The starting design is a helical minibinder of 63 residues, modelled against a Pseudomonas surface-adhesin protein E-like domain-containing protein.

Target: MTATRTPIIVCAAALPVTAMGADTPKSAQDFQDSDTWHEVFKGANDQTVSTKGAVRTDAGRYEVWFKIESPLPHICHGNAFARSPADSVICESEKRSKAESSVSYYEINCARGTSRITQSIDYNFEGEVITQSDNESAKWTRPFPDSIGEGLNRLFCKQGN

Starting design: MSFWAELHLQAGEKNPDIQIEILEEFFEDKPEEKEILETLIKMVEEGKSLQDLYEAYLKMKNQ

Here is the predicted structure of the unmutated complex.
């Protein structure tokens, strides 16, 4: 006889209902070997943070692509041209000058609670590269509270990963 | 090293003292860009977003 337990209710779980072992929430193992972007949390200012291709490289060591995406510039919201042609011009200018996304290669050391970015490419809202960098010798740092880095480290360094 | 990704990764939008610390570290070996650093720190003190900082940095860098 199966013990009665509270089912996960859709409103109580902003997360999808899992099958059994199905009551298991998503974990770092769910992200390993994935070749698609998975949103893992929201950042400040309506940014989204996604990960792809997580690999365990050693005990307590992870490498993963992460992506930060920003919403369109505020001037571009709604129908900018209908408000004024000047707003449309400003919107198009900001779509070139502001970052839409950053895609970075992230290395995590769970034993020390440190991490680093070794590659990064930033894109504007037109899909053009704004900057890129590659530094395999980047310094290891400890993410501060409430940062994206703290969230990523916590995600991959959870118990059972 | 990506200026924008590092600021988001390490400090976030709500930690101006940490943002300044990261900026000082980023510019530590770039003394010729001291005016850029000073401008960015002033913008942090004014409460500008990380997006605003990055846009200003790119504009000043490409002068």
């Amino acid at each position: 006889m199966t013990a009665t337990r509270t089912p996960i209710i859709v409103c109580a779980a902003a997360l999808p209902v899992t099958a059994m072992g199905a009551d298991t929430p998503k974990s770092a193992q769910d992200f390993q070997d994935s070749d698609t972007w998975h949103e893992v949390f929201k950042g400040a200012n309506d940014q989204t943070v996604s990960t792809k291709g997580a690999v365990r490289t050693d005990a307590g060591r992870y490498e993963v692509w992460f992506k930060i995406e920003s919403p369109l510039p505020h001037i571009c919201h709604g129908n900018a041209f209908a408000r004024s042609p000047a707003d449309s011009v400003i919107c198009e200018s900001e779509k070139r000058s502001k970052a839409e996304s950053s895609v970075s290669y992230y290395e995590i050391n769970c034993a020390r609670g440190t991490s680093r970015i070794t590659q990064s490419i930033d894109y504007n809202f037109e899909g053009e590269v704004i900057t890129q960098s590659d530094n395999e010798s980047a310094k290891w740092t400890r993410p501060f509270p409430d940062s994206i880095g703290e969230g990523l480290n916590r995600l991959f360094c959870k118990q059972g990963n | 090293m990506s200026f924008w990704a590092e600021l988001h990764l390490q400090a976030g939008e709500k930690n101006p003292d940490i943002q300044i610390e990261i900026l000082e570290e980023f510019f530590e070996d770039k003394p010729e860009e001291k005016e850029i650093l000073e401008t960015l720190i002033k913008m942090v003190e004014e409460g500008k977003s990380l997006q605003d900082l990055y846009e200003a940095y790119l504009k000043m860098k490409n002068q």

From the binder's helix 1, L9 nestles among target F66, Y106, I117, I148 and G149, with W4 and H8 making contacts nearby. Helix 2 reaches target K139 and F144, and helix 4 lies along target S97 to A99, D122, I130 and T131. All structures and effects on binding described here are computed, not measured in a laboratory. Each mutant is made from, and compared with, the best design so far, called the template.

## Position 9

What does L to P at position 9 do, where the leucine fills a hydrophobic patch and hydrogen bonds through its backbone to target S147 and G149? The mutant is predicted to bind far worse, and no reliable pose emerges. Proline lacks a backbone NH and reaches less far, so it probably distorts the helix and underfills the patch.

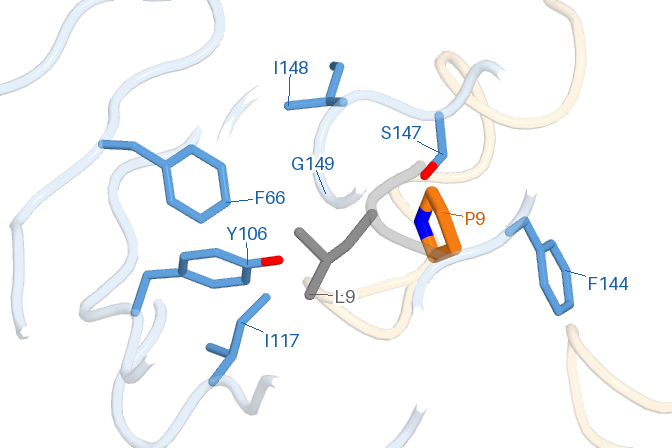
L to P at position 9 beside target F66, Y106, I117 and I148, with the old side chain gray, the new one orange and target residues blue. Only one of the repeated predictions is pictured each time, with dashes for its possible hydrogen bonds; the discussion ignores those that don't recur across predictions.

## Positions 51 and 55

What about Q to N at position 51 with E to Q at position 55? Both old residues rest on target K98. Q51 also hydrogen bonds to the target's A99 backbone, while E55 bonds to S97 and forms a salt bridge with K98.

The pair comes out ahead in the prediction and becomes the template. N51 hydrogen bonds to target S70, and Q55 lies against K98 and A99, taking over the backbone bond. The new arrangement may outweigh the lost salt bridge, though this mutant cannot separate the two mutations.

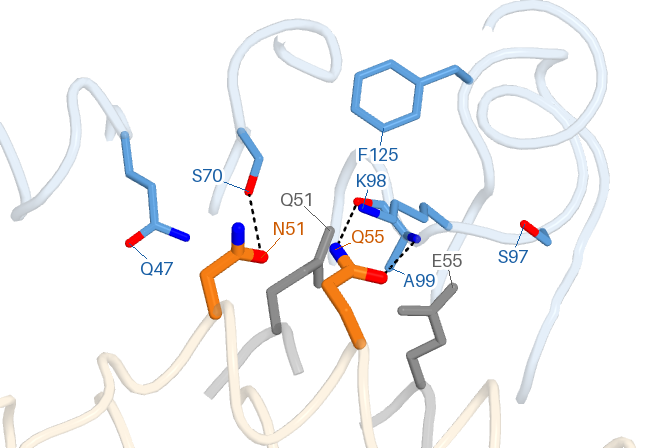
Q to N at position 51 and E to Q at position 55, near target S70, S97, K98 and A99.

## Position 51

Does N to Q at position 51 matter, given the asparagine's bond to target S70? The modelled interaction gets much weaker. Q51 returns to target K98 and the A99 backbone, and binder H8 loses hold of target I148. The shorter amide seems to fit better, at least alongside Q55.

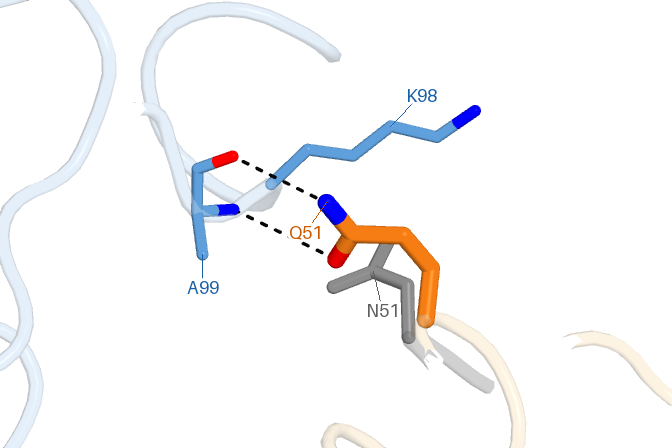
N to Q at position 51 near target K98 and A99, with the old binder laid onto the new pose.

## Position 55

How does Q to W at position 55 fare, where the glutamine meets target K98 and A99? It ranks far lower, with no dependable placement. The bulky ring may crowd this polar edge of the target.

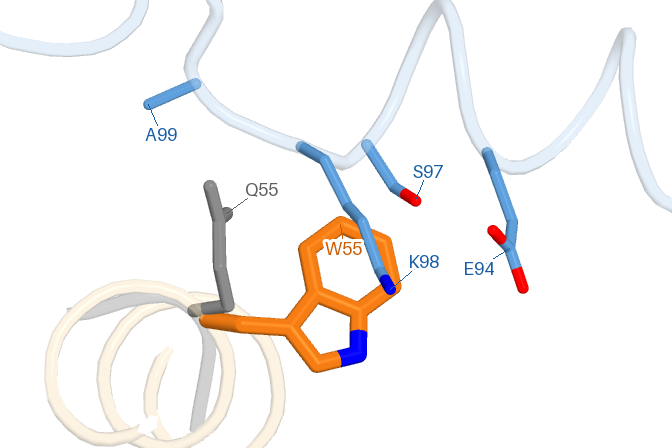
Q to W at position 55, laid onto the earlier pose near target E94, S97, K98 and A99.

## Positions 25 and 51

What if E to Q at position 25 accompanies N to Q at position 51? E25 forms a salt bridge with target K139, and N51 bonds to target S70. The mutant falls far behind in the prediction. Q25 only grazes target T141 and F144, while Q51 again moves to K98 and A99. The mutation at 51 is costly by itself and could explain the whole drop.

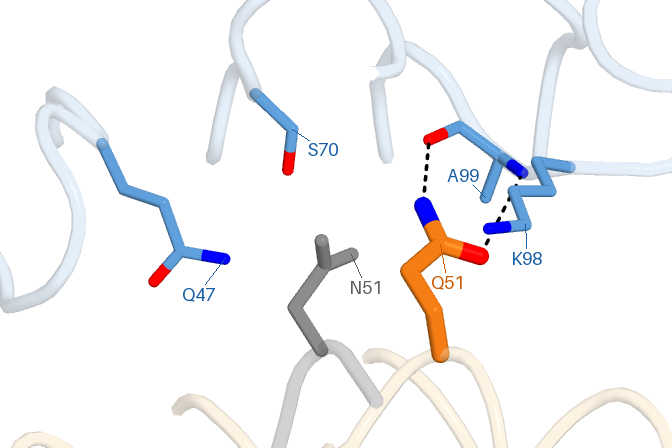
N to Q at position 51, near target Q47, S70, K98 and A99.

## Position 30

Can K to M at position 30 have an effect from a loop with no lasting target contact? Predicted affinity is about the same, and the template stays. Methionine finds no steady partner either, which likely explains the indifference.

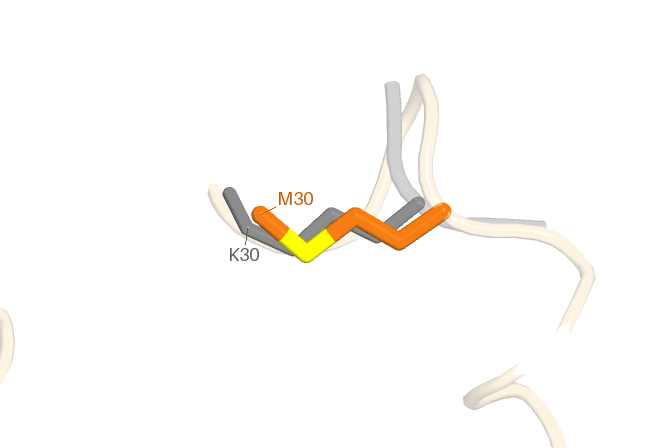
K to M at position 30, with no target residue close enough to draw.

## Positions 8 and 15

What follows from H to F at position 8 with N to S at position 15? H8 touches target I68 and I148, while N15 leans on target F144 and bonds to the P145 backbone. Together they are expected to reduce affinity sharply, and the pose becomes uncertain. Phenylalanine may be too large or serine too short, but neither is tested alone.

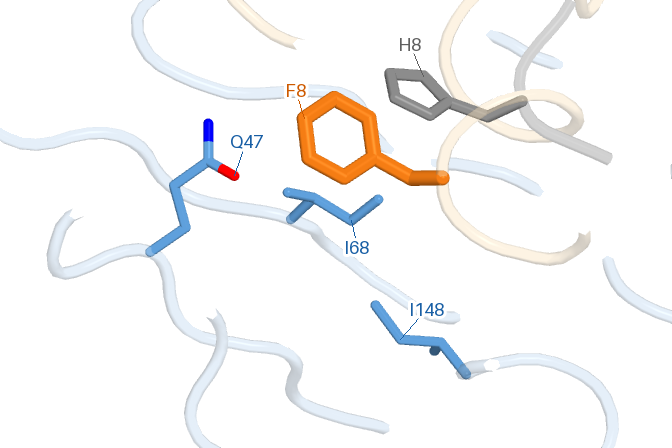
H to F at position 8, near target Q47, I68 and I148.

## Position 4

What happens with W to Y at position 4, where the tryptophan sits against target A99, S101 and S102? The mutant is predicted to bind better and is the new template. Y4 keeps A99 and S102 and adds D122, while binder N51 settles onto target K98 and A99. A smaller ring with a hydroxyl plausibly suits this partly polar surface.

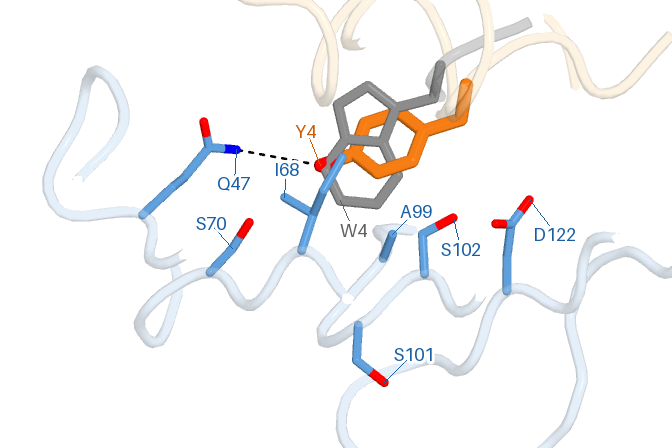
W to Y at position 4, near target A99, S101, S102 and D122.

## Positions 11 and 51

How do A to G at position 11 and N to D at position 51 combine? A11 just brushes target S147, and N51 lies on target K98 and A99, bonding to the latter's backbone. The mutant ranks much lower. D51 gains a salt bridge with K98, but the A99 bond goes, as does binder D52's own bridge to K98. G11 still grazes S147 and may loosen the helix, so either mutation could be responsible.

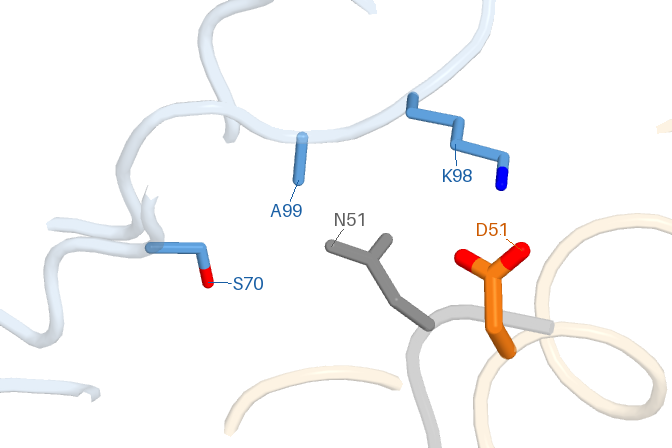
N to D at position 51, near target S70, K98 and A99.

## Positions 4 and 58

And Y to W at position 4 with L to F at position 58? Y4 contacts target A99, S102 and D122, and L58 contacts target I130. Predicted binding is far worse, with no settled pose. Tryptophan gave a defined pose in earlier templates, so F58 may add to the harm, though its share is unknown.

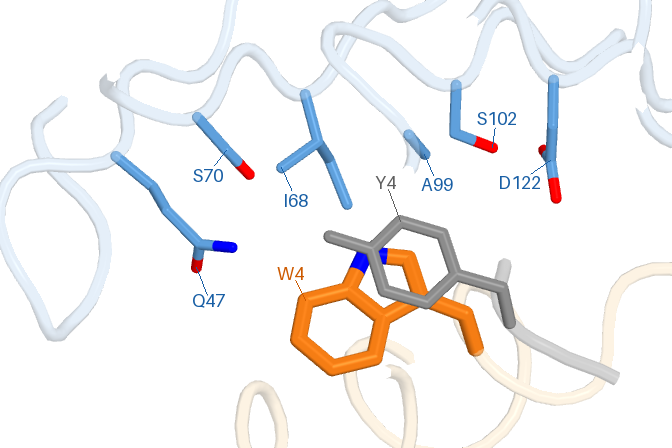
Y to W at position 4, near target A99, S102 and D122.

## Position 25

What does E to Q at position 25 do alone, at the salt bridge to target K139? The modelled interaction is essentially unchanged, and the template is kept. Q25 has no steady contact, while binder Q10 gains a hydrogen bond to target T141. The bridge appears dispensable.

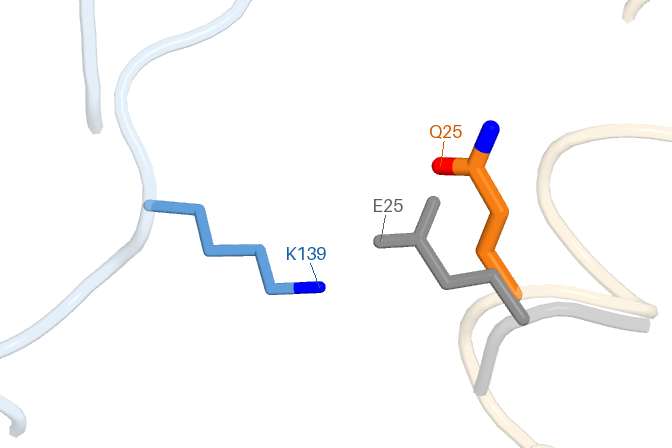
E to Q at position 25, near target K139.

## Position 13

What comes of E to T at position 13, a loop residue resting on target A44? It comes out far behind in the prediction, without a trustworthy pose. Short, branched threonine might alter the loop or fall short of A44, but that modest contact hardly explains so large a drop.

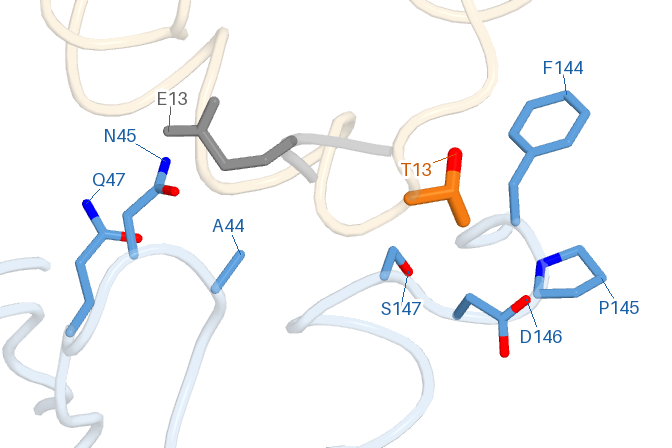
E to T at position 13, laid onto the earlier pose near target A44, N45 and Q47.

## Positions 4 and 6

What is the effect of Y to D at position 4 with E to I at position 6? Y4 lies on target A99, S102 and D122, whereas E6 only skims target I117. The pair is expected to reduce affinity greatly, and no clear pose forms. Aspartate removes the ring and could repel D122, although I6 may contribute too.

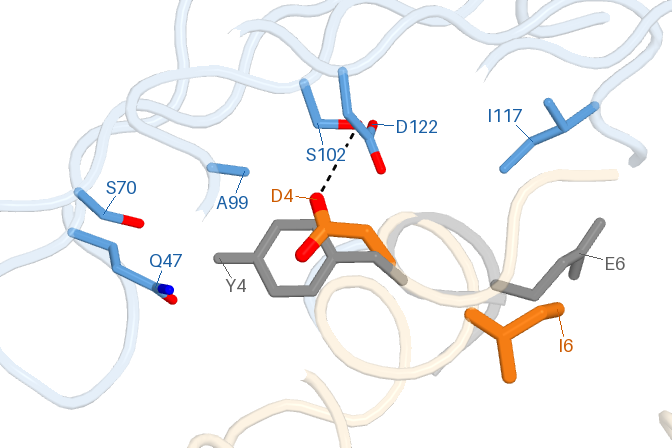
Y to D at position 4 and E to I at position 6, near target A99, S102, I117 and D122.

## Position 25 again

How does E to N at position 25 treat the partner of target K139? The mutant ranks far lower and cannot be placed reliably. Since glutamine is tolerated, the lost charge is an unlikely cause. Asparagine's poorer fit to a helix may be the reason.

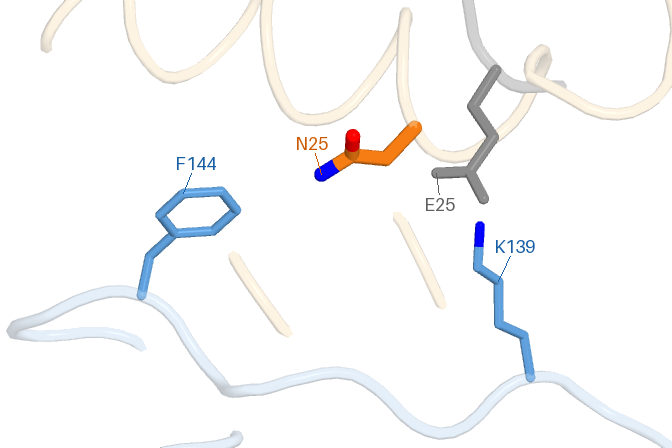
E to N at position 25, near target K139 and F144.

## Position 11

What about A to P at position 11, where alanine scarcely meets target S147? The modelled interaction weakens greatly, leaving no convincing pose. Proline probably disrupts helix 1 close to binder L9.

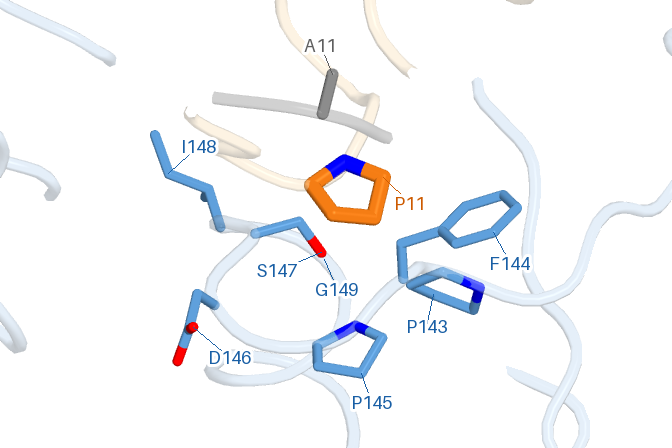
A to P at position 11, laid onto the earlier pose near target F144, S147 and I148.

## Position 54

What does Y to Q at position 54 change? The tyrosine covers target A99, D122 and I130 and hydrogen bonds to D122 and T131. The mutant is predicted to bind worse. Q54 retains only the D122 bond, suggesting that the ring's packing and its reach to T131 count.

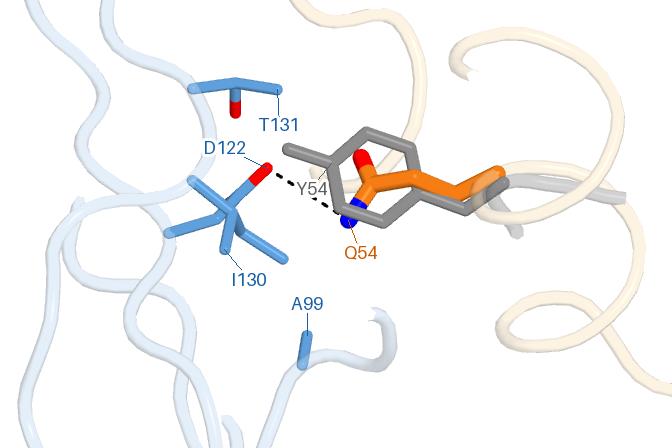
Y to Q at position 54, near target A99, D122, I130 and T131.

## Position 8

Where does H to L at position 8 lead, given that histidine bonds to target Q47 and touches target I68? It is expected to enhance affinity and becomes the template. L8 keeps I68 without the Q47 bond, and binder Q10 and E21 come to rest on target F144. Leucine likely matches the nonpolar I68 better and steadies the helix.

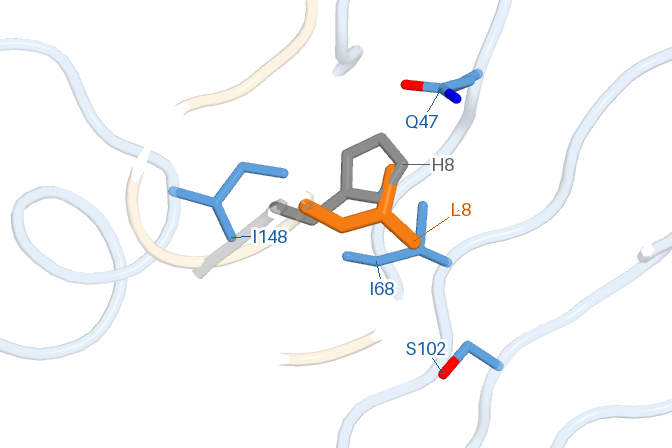
H to L at position 8, near target Q47, I68, S102 and I148.

## The resulting design

The best design ranks far higher than the start and has a confidently predicted interface. It carries W to Y at position 4, H to L at position 8, Q to N at position 51 and E to Q at position 55.

Final design: MSFYAELLLQAGEKNPDIQIEILEEFFEDKPEEKEILETLIKMVEEGKSLNDLYQAYLKMKNQ

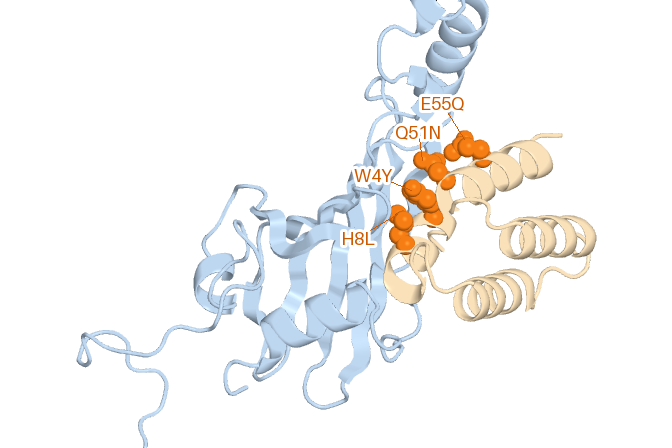
The final complex, with the target pale blue, the binder pale orange and side chains that differ from the start as orange spheres.

## What the target wants

The predictions favor leucines on the binder's helix 1, with L9 among target F66, Y106, I117 and I148, and L8 against target I68. They favor tyrosines at binder positions 4 and 54, both meeting target A99 and D122. Along target S97 to A99, the preferred pairing is of neutral amides, a short N51 and a longer Q55. Binder E13 is worth keeping, and position 25 accepts glutamate or glutamine.

The predictions argue against proline in helix 1, threonine at 13, asparagine at 25, glutamine at 51 or 54, and tryptophan at 55. Phenylalanine at 8 or 58 and aspartate at 4 or 51 are suspect, but appear only alongside other mutations.